An arginine on one strand of the target sat between the two chains of the starting antibody, within reach of a heavy-chain histidine and a light-chain glutamate. Around it lay the rest of the site: neighboring strands, the end of a helix and a glutamate-rich loop. The target was a transcriptional regulator HTH-type FeoC domain-containing protein from Gammaproteobacteria, and the binder was an antibody Fv. All structures and binding effects here were computed, not measured.

Target sequence: MILTRLKDHLVVNGRTNRTELAKIFGISEDGIDAMLTLWVAKGKISTTVSERPRLGQLNCDVYYRWNEEYELAVTVIN

Starting Fv: VH: QITLKESGPTLVKPTQTLTLTCTVSGFSVTSYNIHWIRQPPGKALEWLGVIHVTDLKSYNAAFMSRLTITKDNSKNQVVLTMNNMDPVDTATYYCARQDGNRHSLDYWGQGTLVTVSS VL: DIQMTQSPSSLSASVGDRVTITCKASQDIIRELAWYQQKPGKAPKLLIYDTSNRFTGVPDRFSGSGYGTDFTFTISSLQPEDIATYFCQQNFSGRFTFGQGTKLEIK

Here is the predicted structure of the unmutated complex.
């Protein structure tokens, strides 16, 4: 399943460029954003935007990283 | 108290397989990634690999053909296996815990020196 | 893989001096850089994570800064107990890499 493959890629490879993810998985950058949106909203994926000039233009690179938080909120004292 | 401790043989012969065990206390290997790092005497730290809480693994490309990291959740242990040891593999071997949100190695074992005699 | 190059490789300074160590990444790692202290015969200890955040219990004389490829570690007023080798380390990639280390000695 593509979502499991996306998660596993981010876990194994660390912070990954959105353009690279799109190339690896054969979908658009917007498609990557859409597939990861729930994890980003829940804080399971962090997003970083890096701006840098290239040939006199400002360009933005977007990176995703999986947050490996495990124990805190779900272990409620019952 | 968070602790990690490496154990295993301190002397192996060339071509033999090294097996080291990292025993952790104060946290669970189901909750934190565990890394292996080595340091040849007087030289820089060299990252070997990681086993993730999900059991996914990443290895240093230079070692991936002869390196295996596994874990036993019930014993709270992580095991490093390295095949075909050579005298250049003589080093102190450390296991270390990764802080999930900081992605840094926040607690390290004391290390164990492994000598590979030619 | 991402190469981390530290400068200088060794350094001698007096108590009370400001000490600066630099680390350069072979590619943009944003802020995904940590600094470790290793005293002789001991395991490394985490000092700084995410470029500039001090780990728990780390004295405030230790600081870090940088972005992208160029990073700096500073000891504002060197103390005798700061004799150690210092390493930078990137965690941008899932394959961590360390700098070669900077050995710090007291004059």
């Amino acid at each position: 399943m593509i979502l499991t493959r996306l998660k596993d890629h981010l876990v194994v490879n660390g912070r990954t460029n959105r353009t690279e993810l799109a190339k690896i998985f054969g979908i658009s950058e917007d498609g990557i954003d859409a597939m990861l949106t729930l994890w980003v909203a829940k804080g399971k994926i962090s997003t970083t935007v890096s701006e840098r000039p290239r040939l006199g233009q400002l360009n933005c690179d977007v990176y995703y990283r999986w947050n490996e938080e495990y124990e805190l909120a779900v272990t409620v004292i019952n | 108290q968070i602790t990690l401790k490496e154990s295993g043989p301190t002397l192996v012969k060339p071509t033999q397989t090294l097996t080291l065990t990292c025993t952790v206390s104060g946290f669970s290997v189901t909750s934190y990634n565990i890394h292996w790092i080595r340091q040849p005497p007087g030289k820089a730290l060299e990252w070997l690999g990681v086993i993730h809480v999900t059991d996914l693994k990443s290895y240093n490309a230079a070692f991936m053909s002869r390196l295996t990291i596994t874990k036993d959740n019930s014993k709270n242990q992580v095991v490093l296996t390295m095949n075909n040891m050579d005298p250049v593999d003589t080093a102190t071997y450390y296991c270390a815990r990764q802080d999930g949100n900081r992605h840094s190695l926040d607690y390290w074992g004391q290390g164990t020196l492994v000598t590979v005699s030619s | 893989d991402i190469q981390m190059t530290q400068s200088p490789s060794s350094l001698s300074a007096s108590v009370g001096d400001r000490v600066t160590i630099t680390c350069k990444a072979s590619q943009d790692i944003i802020r995904e850089l940590a600094w470790y202290q290793q005293k002789p015969g001991k395991a490394p200890k985490l000092l700084i994570y995410d470029t500039s955040n001090r780990f728990t219990g780390v004295p405030d004389r230790f600081s870090g800064s940088g972005y992208g490829t160029d990073f700096t570690f500073t000891i504002s007023s060197l103390q005798p107990e700061d004799i150690a080798t210092y390493f930078c380390q990137q965690n941008f990639s899932g394959r961590f890499t360390f700098g070669q280390g900077t050995k710090l000695e007291i004059k």

Numbering runs sequentially along each chain, without an antibody scheme. Each variant was built on and compared with the reference, meaning the best design up to that point.

## Variant 1: light-chain F92L

The first swap modeled was light-chain F92L, and it appeared to impair binding. In CDR-L3, the phenylalanine had rested against target R15 and Y63 while its backbone hydrogen-bonded to that of R15. The leucine version could not be placed reliably on the target. A flat ring probably suited the arginine and tyrosine surfaces better than a smaller, branched side chain.

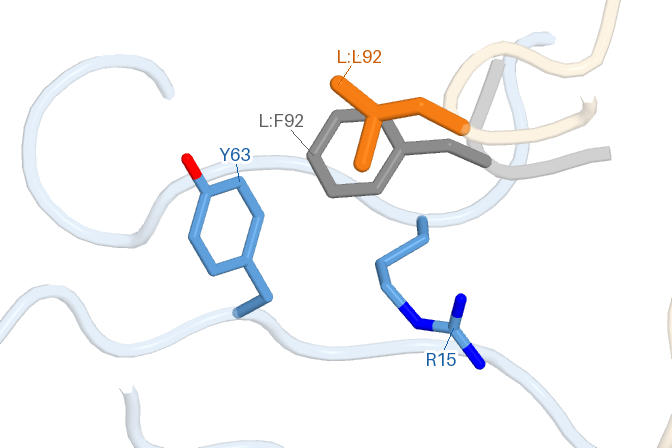
Light-chain F92L beside target R15 and Y63, with the old side chain in gray, the new one in orange and target residues in blue. Each close-up shows one of several predicted models, with close polar atoms joined by dashes; the discussion ignores those that don't recur across predictions.

## Variant 2: light-chain S93Y

For light-chain S93Y, the predicted outcome was a loss of affinity. The serine had only grazed target N13 and G14, and the tyrosine gave no trustworthy structure. Both its neighbors in CDR-L3 had made backbone hydrogen bonds to the target, so a bulky ring between them may have disturbed that close fit.

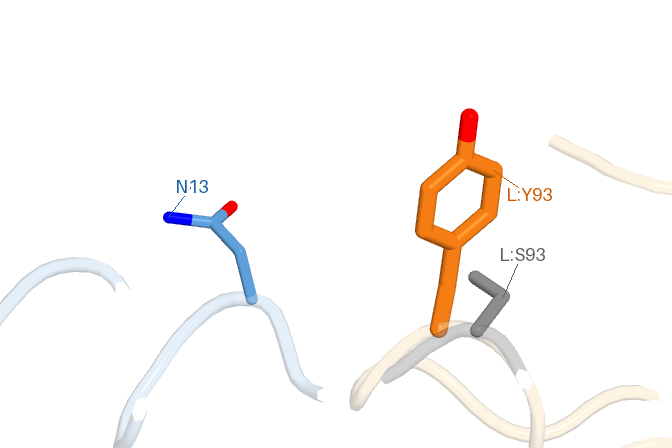
Light-chain S93Y near target N13.

## Variant 3: heavy-chain L56I

Following heavy-chain L56I, the modeled complex showed weaker binding. This CDR-H2 leucine had lain against D8, V11 and V12 on the target helix. Isoleucine is similarly hydrophobic but branches closer to the backbone, which suggests that shape mattered, although its placement remained uncertain.

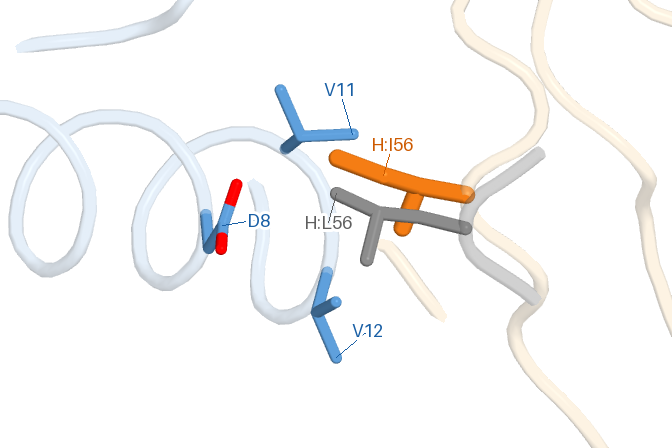
Heavy-chain L56I with target D8, V11 and V12.

## Variant 4: heavy-chain S31Y, light-chain I30H

With heavy-chain S31Y and light-chain I30H included, the binder was predicted to underperform the reference. The CDR-H1 serine had only brushed target E71, whereas the CDR-L1 isoleucine had nestled against target T48 and Y63. A more polar histidine may have suited that patch poorly, but no dependable structure emerged and neither swap was tested alone.

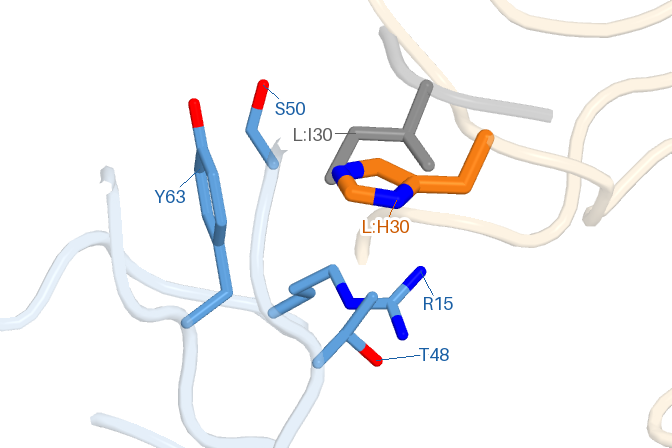
Light-chain I30H with target R15, T48, S50 and Y63.

## Variant 5: heavy-chain N101R

Here the modeled swap was heavy-chain N101R, and it appeared to enhance binding greatly. The CDR-H3 asparagine had scarcely reached target N67 and E69, while arginine formed a salt bridge with target E71. Its longer reach into the acidic loop plausibly helped.

Other contacts shifted too. Heavy-chain Y32 settled against target Y70, and heavy-chain H103 gained packing and a hydrogen bond with target N67. Hydrogen bonds were lost from heavy-chain H52 to target E68 and from heavy-chain S58 to the backbone of target V12. This variant became the reference.

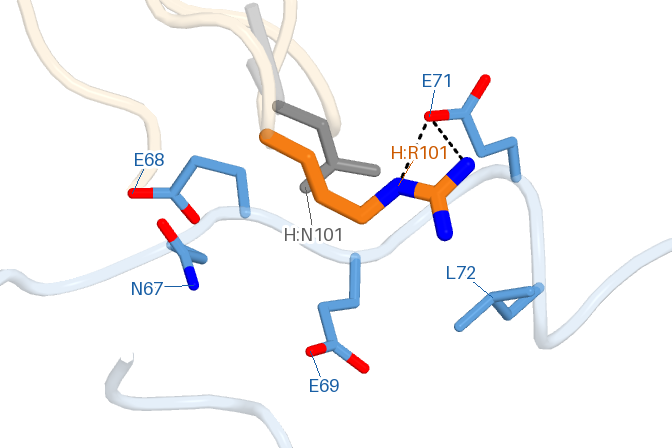
Heavy-chain N101R with target N67, E68, E69, E71 and L72.

## Variant 6: heavy-chain Q98F and G100Y

For heavy-chain Q98F and G100Y together, the prediction was a large loss of affinity. The glutamine had made only glancing contact with target R65, but the glycine had formed a backbone-to-backbone hydrogen bond with target E68. The new binding geometry was unresolved. Adding aromatic rings where the backbones approached so closely may have crowded CDR-H3.

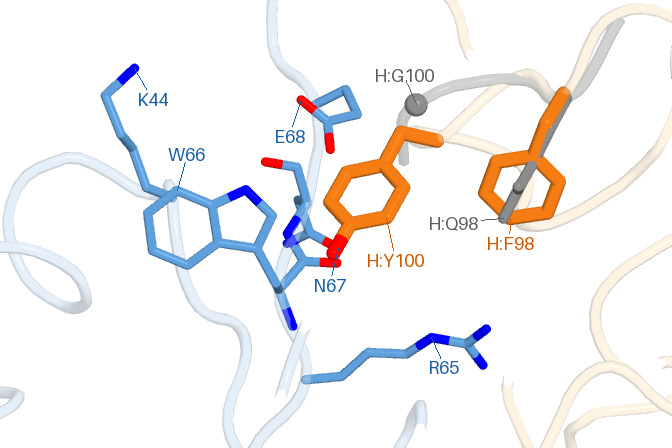
Heavy-chain Q98F and G100Y laid onto the reference pose, with target K44, R65, W66, N67 and E68.

## Variant 7: heavy-chain G100Y, light-chain F92R

After heavy-chain G100Y and light-chain F92R, computed binding fell sharply, and the complex had no reliable arrangement. The glycine beside target E68 was again replaced, and the ring against target R15 and Y63 gave way to a positive charge. Repulsion from target R15 and crowding by the tyrosine were both plausible, but their effects could not be separated.

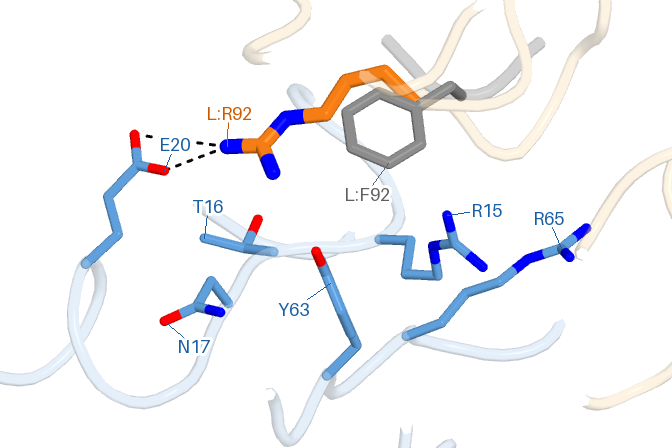
Light-chain F92R among target residues including R15, Y63 and R65.

## Variant 8: heavy-chain Y32T, light-chain S93D

Carrying heavy-chain Y32T and light-chain S93D, the binder was expected to fall far short of the reference. Threonine kept the tyrosine's contact with target Y70, and aspartate, like serine, only skimmed the region around target N13.

Elsewhere, light-chain G94 lost its backbone hydrogen bond to target N13. Packing also disappeared between light-chain E32 and target R15, and between heavy-chain H103 and target N67. A disturbed CDR-L3 would fit the earlier light-chain S93Y result, though either swap could have contributed.

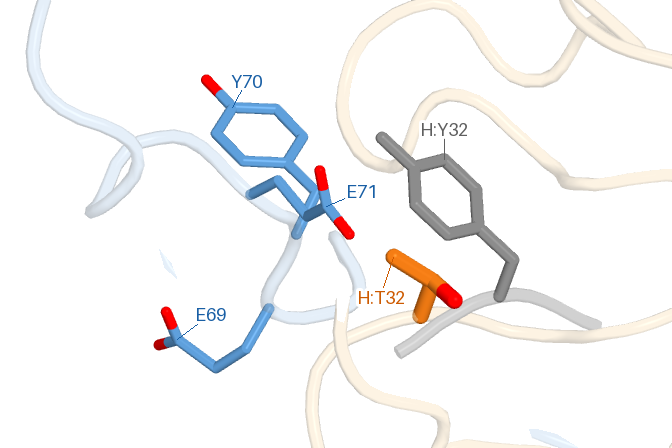
Heavy-chain Y32T with target E69, Y70 and E71.

## Variant 9: heavy-chain L56K

Heavy-chain L56K was modeled next, and it appeared to impair binding severely. Lysine stayed against target D8 and V12 and added a salt bridge to D8, but gave up the leucine's contact with V11. Heavy-chain Y32 moved from target Y70 to E71, and light-chain N91 lost a hydrogen bond to target R65. The new charge pair apparently could not replace leucine's fit against the helix.

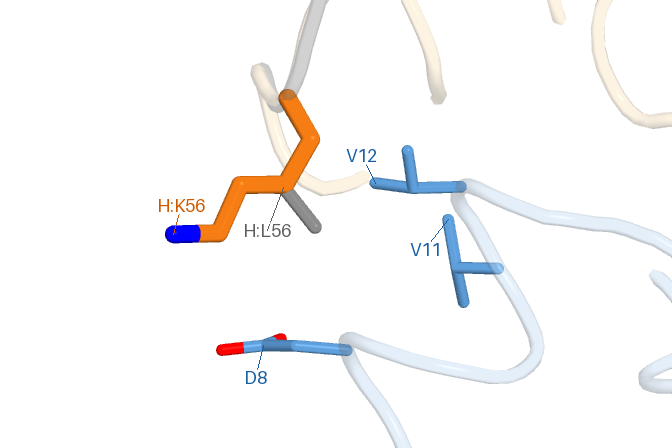
Heavy-chain L56K with target D8, V11 and V12.

## Variant 10: heavy-chain V53T, light-chain E32D

For heavy-chain V53T with light-chain E32D, the predicted outcome was a gain of affinity. Valine had simply leaned on target E68, whereas the similarly sized threonine offered it a hydrogen bond. The shorter aspartate kept the glutamate's salt bridges to target R15 and R65, though not its packing against R15.

Heavy-chain S58 regained its bond to the backbone of target V12, while heavy-chain H103 lost packing with target N67. Better polar matching may explain the gain, but the credit belonged to the pair, and both swaps were carried forward.

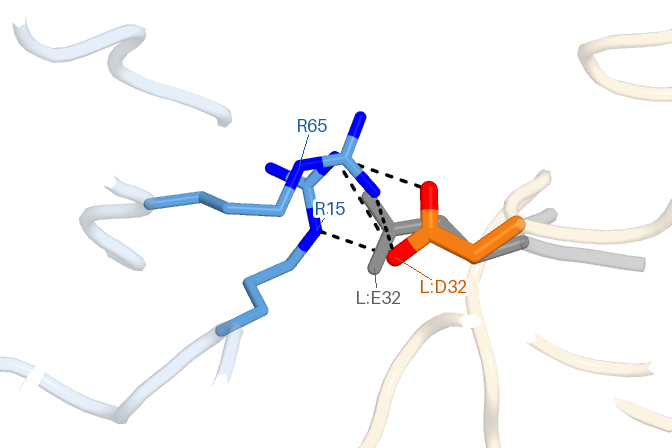
Light-chain E32D with target R15 and R65.

## Variant 11: heavy-chain R102H, light-chain I30L

Following heavy-chain R102H and light-chain I30L, the modeled complex showed improved binding. The arginine had found no steady partner, and histidine only brushed target R65. Leucine kept the isoleucine's contact with target Y63 but not with T48.

The new contacts arose mostly at other positions. Heavy-chain T53 packed against target E68, and the backbones of heavy-chain G100 and R101 hydrogen-bonded to target E69 and R65, respectively. Removing a positive charge near target R65 may have let CDR-H3 settle closer, though neither swap was isolated. Both entered the reference.

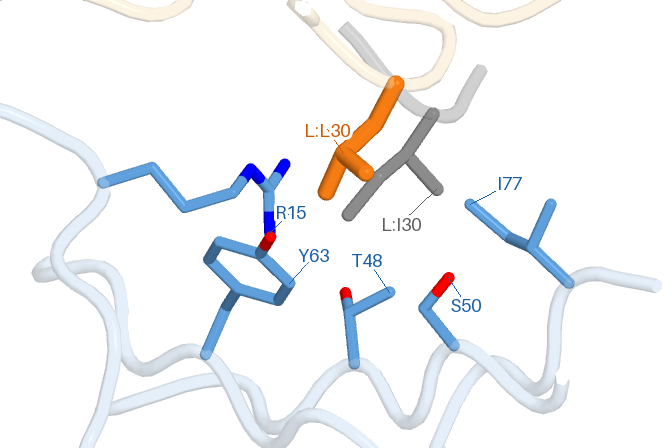
Light-chain I30L with target R15, T48, S50, Y63 and I77.

## Variant 12: heavy-chain S58I, light-chain L30K

With heavy-chain S58I and light-chain L30K in place, the binder was predicted to trail the reference badly, and its position on the target was uncertain. Isoleucine lacked the hydroxyl that had bonded to the backbone of target V12. Lysine put a positive charge where leucine had met target Y63, near R15. That charge was a plausible culprit, but the pairing left the cause open.

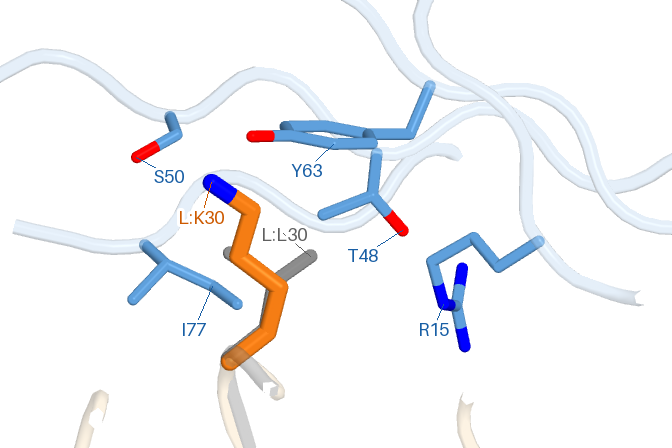
Light-chain L30K laid onto the reference pose, with target R15, T48, S50, Y63 and I77.

## Variant 13: heavy-chain R101Y, light-chain R31L

This model combined heavy-chain R101Y with light-chain R31L, and binding appeared about unchanged. By now, heavy-chain R101 lay against target E69 and bonded to the backbone of Y70. Tyrosine instead packed against target S46, N67 and E71, while keeping the backbone hydrogen bond to R65. On the light chain, leucine touched target I77 as arginine had.

Reach may therefore have mattered more than charge at heavy-chain position 101. Neither swap was kept.

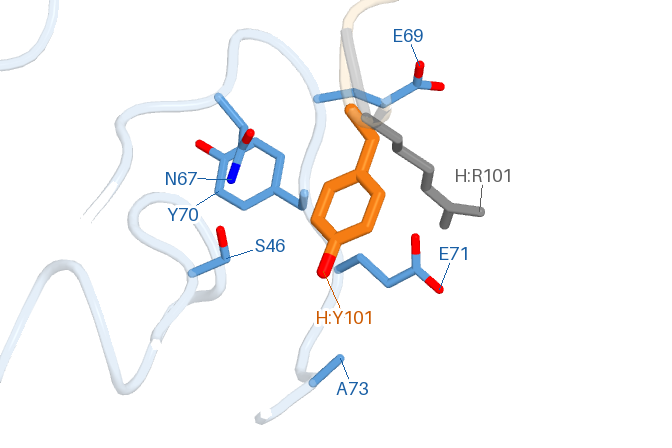
Heavy-chain R101Y with target S46, N67, E69, Y70, E71 and A73.

## Variant 14: heavy-chain N33Y and G100N

For heavy-chain N33Y and G100N, the prediction was essentially no change in affinity. Tyrosine added a hydrogen bond to the existing contact with target E68, while the new asparagine traded glycine's backbone bonds to target E68 and E69 for packing.

Heavy-chain H52 gained contact with target V12, and heavy-chain D99 no longer sat close to the like-charged target E69. Against that, hydrogen bonds were lost from heavy-chain H103 to target W66 and from light-chain N91 to target R65. Gains and losses seemingly canceled, and the reference stood.

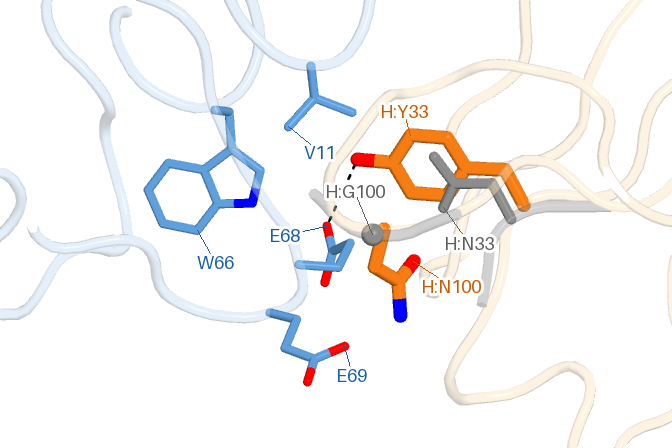
Heavy-chain N33Y and G100N with target V11, W66, E68 and E69.

## Variant 15: light-chain L30I and N91W

After light-chain L30I and N91W, the complex showed much weaker predicted binding. Isoleucine still met target Y63, but tryptophan replaced a hydrogen bond to target R65 with packing. Heavy-chain T53 and G100 lost their hydrogen bonds to the acidic loop, although heavy-chain N33 gained one to target E68. Since earlier references had carried the isoleucine, the bulky tryptophan was the likelier cause.

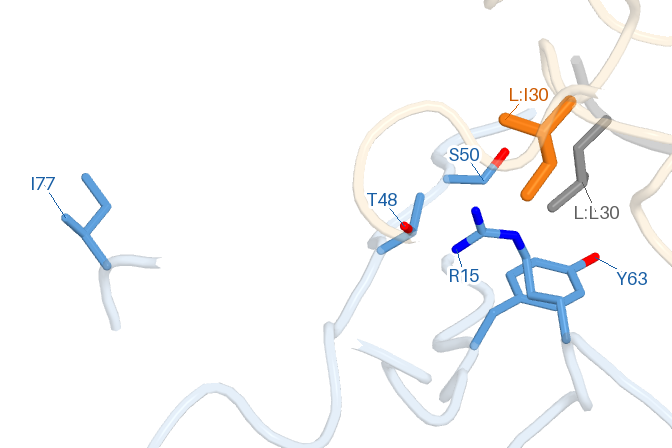
Light-chain L30I with target R15, T48, S50, Y63 and I77.

## Variant 16: heavy-chain S58D

With heavy-chain S58D included, the binder was expected to track the reference closely. Serine's hydrogen bond to the backbone of target V12 gave way to simple packing against that residue. The bond appeared dispensable, and the swap was not retained.

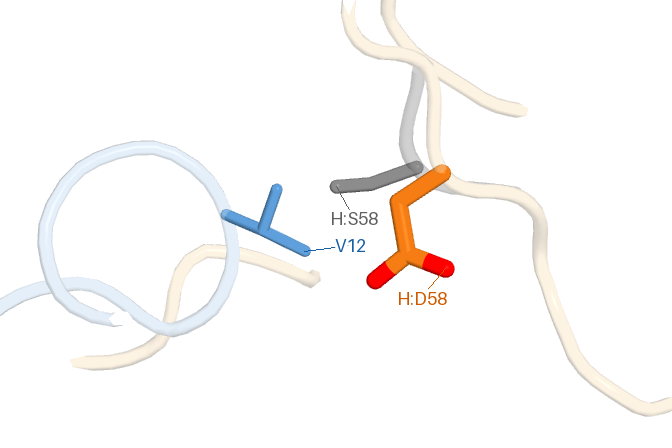
Heavy-chain S58D beside target V12.

## Variant 17: heavy-chain K57D and S58V

Modeled together, heavy-chain K57D and S58V appeared to leave binding largely unaffected. Lysine had hardly reached target V12, and aspartate made no lasting contact. Valine replaced serine's hydrogen bond with packing against target V12, which heavy-chain L56 stopped touching. Target E68 switched its hydrogen bond from heavy-chain T53 to heavy-chain N33. These looked like even trades, and the reference stayed.

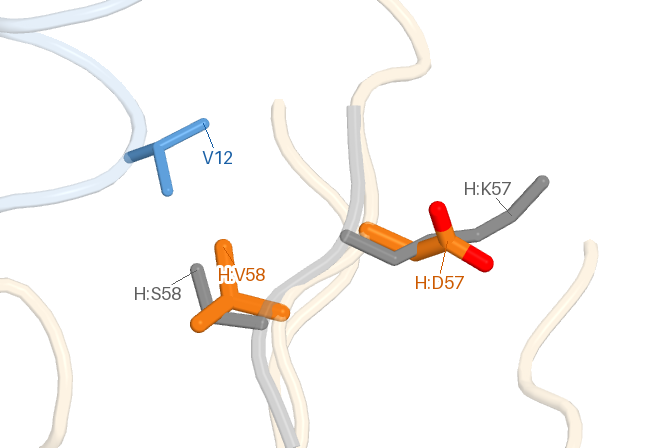
Heavy-chain K57D and S58V beside target V12.

## Variant 18: heavy-chain N33R

For heavy-chain N33R, predicted affinity was about the same. Arginine kept the asparagine's packing against target E68 and added a salt bridge to it, plus hydrogen bonds to the backbones of target V11 and W66. Heavy-chain H52 also met target V12.

However, heavy-chain L56 lost contact with target V11, and heavy-chain S58 and G100 lost their bonds to target V12 and E69, respectively. Making room for arginine may have cost as much as it gained, and the swap was left out.

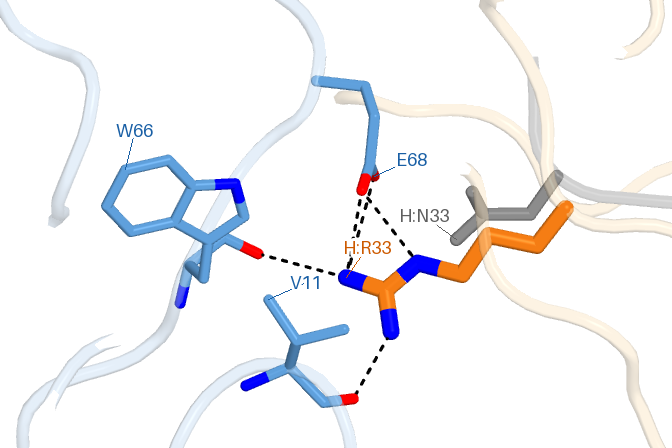
Heavy-chain N33R with target V11, W66 and E68.

## The final design and the target's preferences

The best design was variant 11, predicted to bind far better than the start. It carried heavy-chain V53T, N101R and R102H, with light-chain I30L and E32D.

Final Fv: VH: QITLKESGPTLVKPTQTLTLTCTVSGFSVTSYNIHWIRQPPGKALEWLGVIHTTDLKSYNAAFMSRLTITKDNSKNQVVLTMNNMDPVDTATYYCARQDGRHHSLDYWGQGTLVTVSS VL: DIQMTQSPSSLSASVGDRVTITCKASQDILRDLAWYQQKPGKAPKLLIYDTSNRFTGVPDRFSGSGYGTDFTFTISSLQPEDIATYFCQQNFSGRFTFGQGTKLEIK

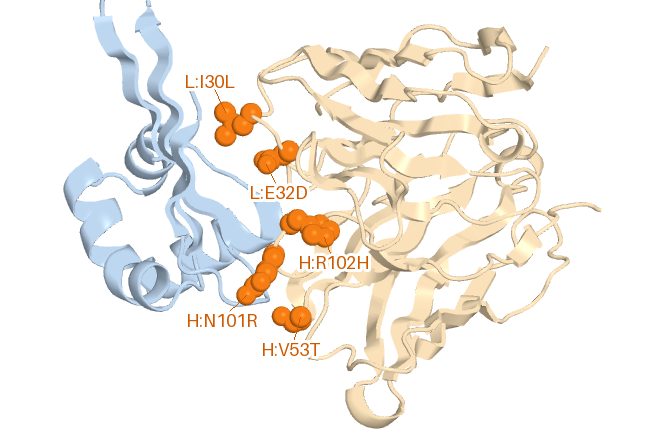
The final complex, with the target in pale blue, the binder in pale orange and side chains that differ from the start as orange spheres.

Along the target's acidic loop, the predictions favored a long side chain at heavy-chain position 101. Arginine gave the clearest gain, and tyrosine held level in a paired swap. They also favored heavy-chain T53 as a polar partner for target E68 and histidine at heavy-chain position 102, each tested only as part of a pair. Heavy-chain G100 supplied backbone hydrogen bonds, while heavy-chain H103 spanned target R65 to N67.

On the target's basic side, the favored design set light-chain D32 against target R15 and R65, light-chain D28 against target R52, and the small, polar light-chain N91 against target R65. The preferred hydrophobic contacts came from the ring of light-chain F92 and the aliphatic light-chain L30 around target Y63, and from heavy-chain L56 on the helix.

The predictions argued against replacing heavy-chain L56, light-chain F92 or light-chain S93. With less certainty, because the swaps came in pairs, they disfavored large rings at heavy-chain positions 98 and 100 or light-chain position 91, and histidine or lysine at light-chain position 30. Heavy-chain positions 33 and 58 accepted several kinds of side chain, but new contacts there brought no clear predicted gain.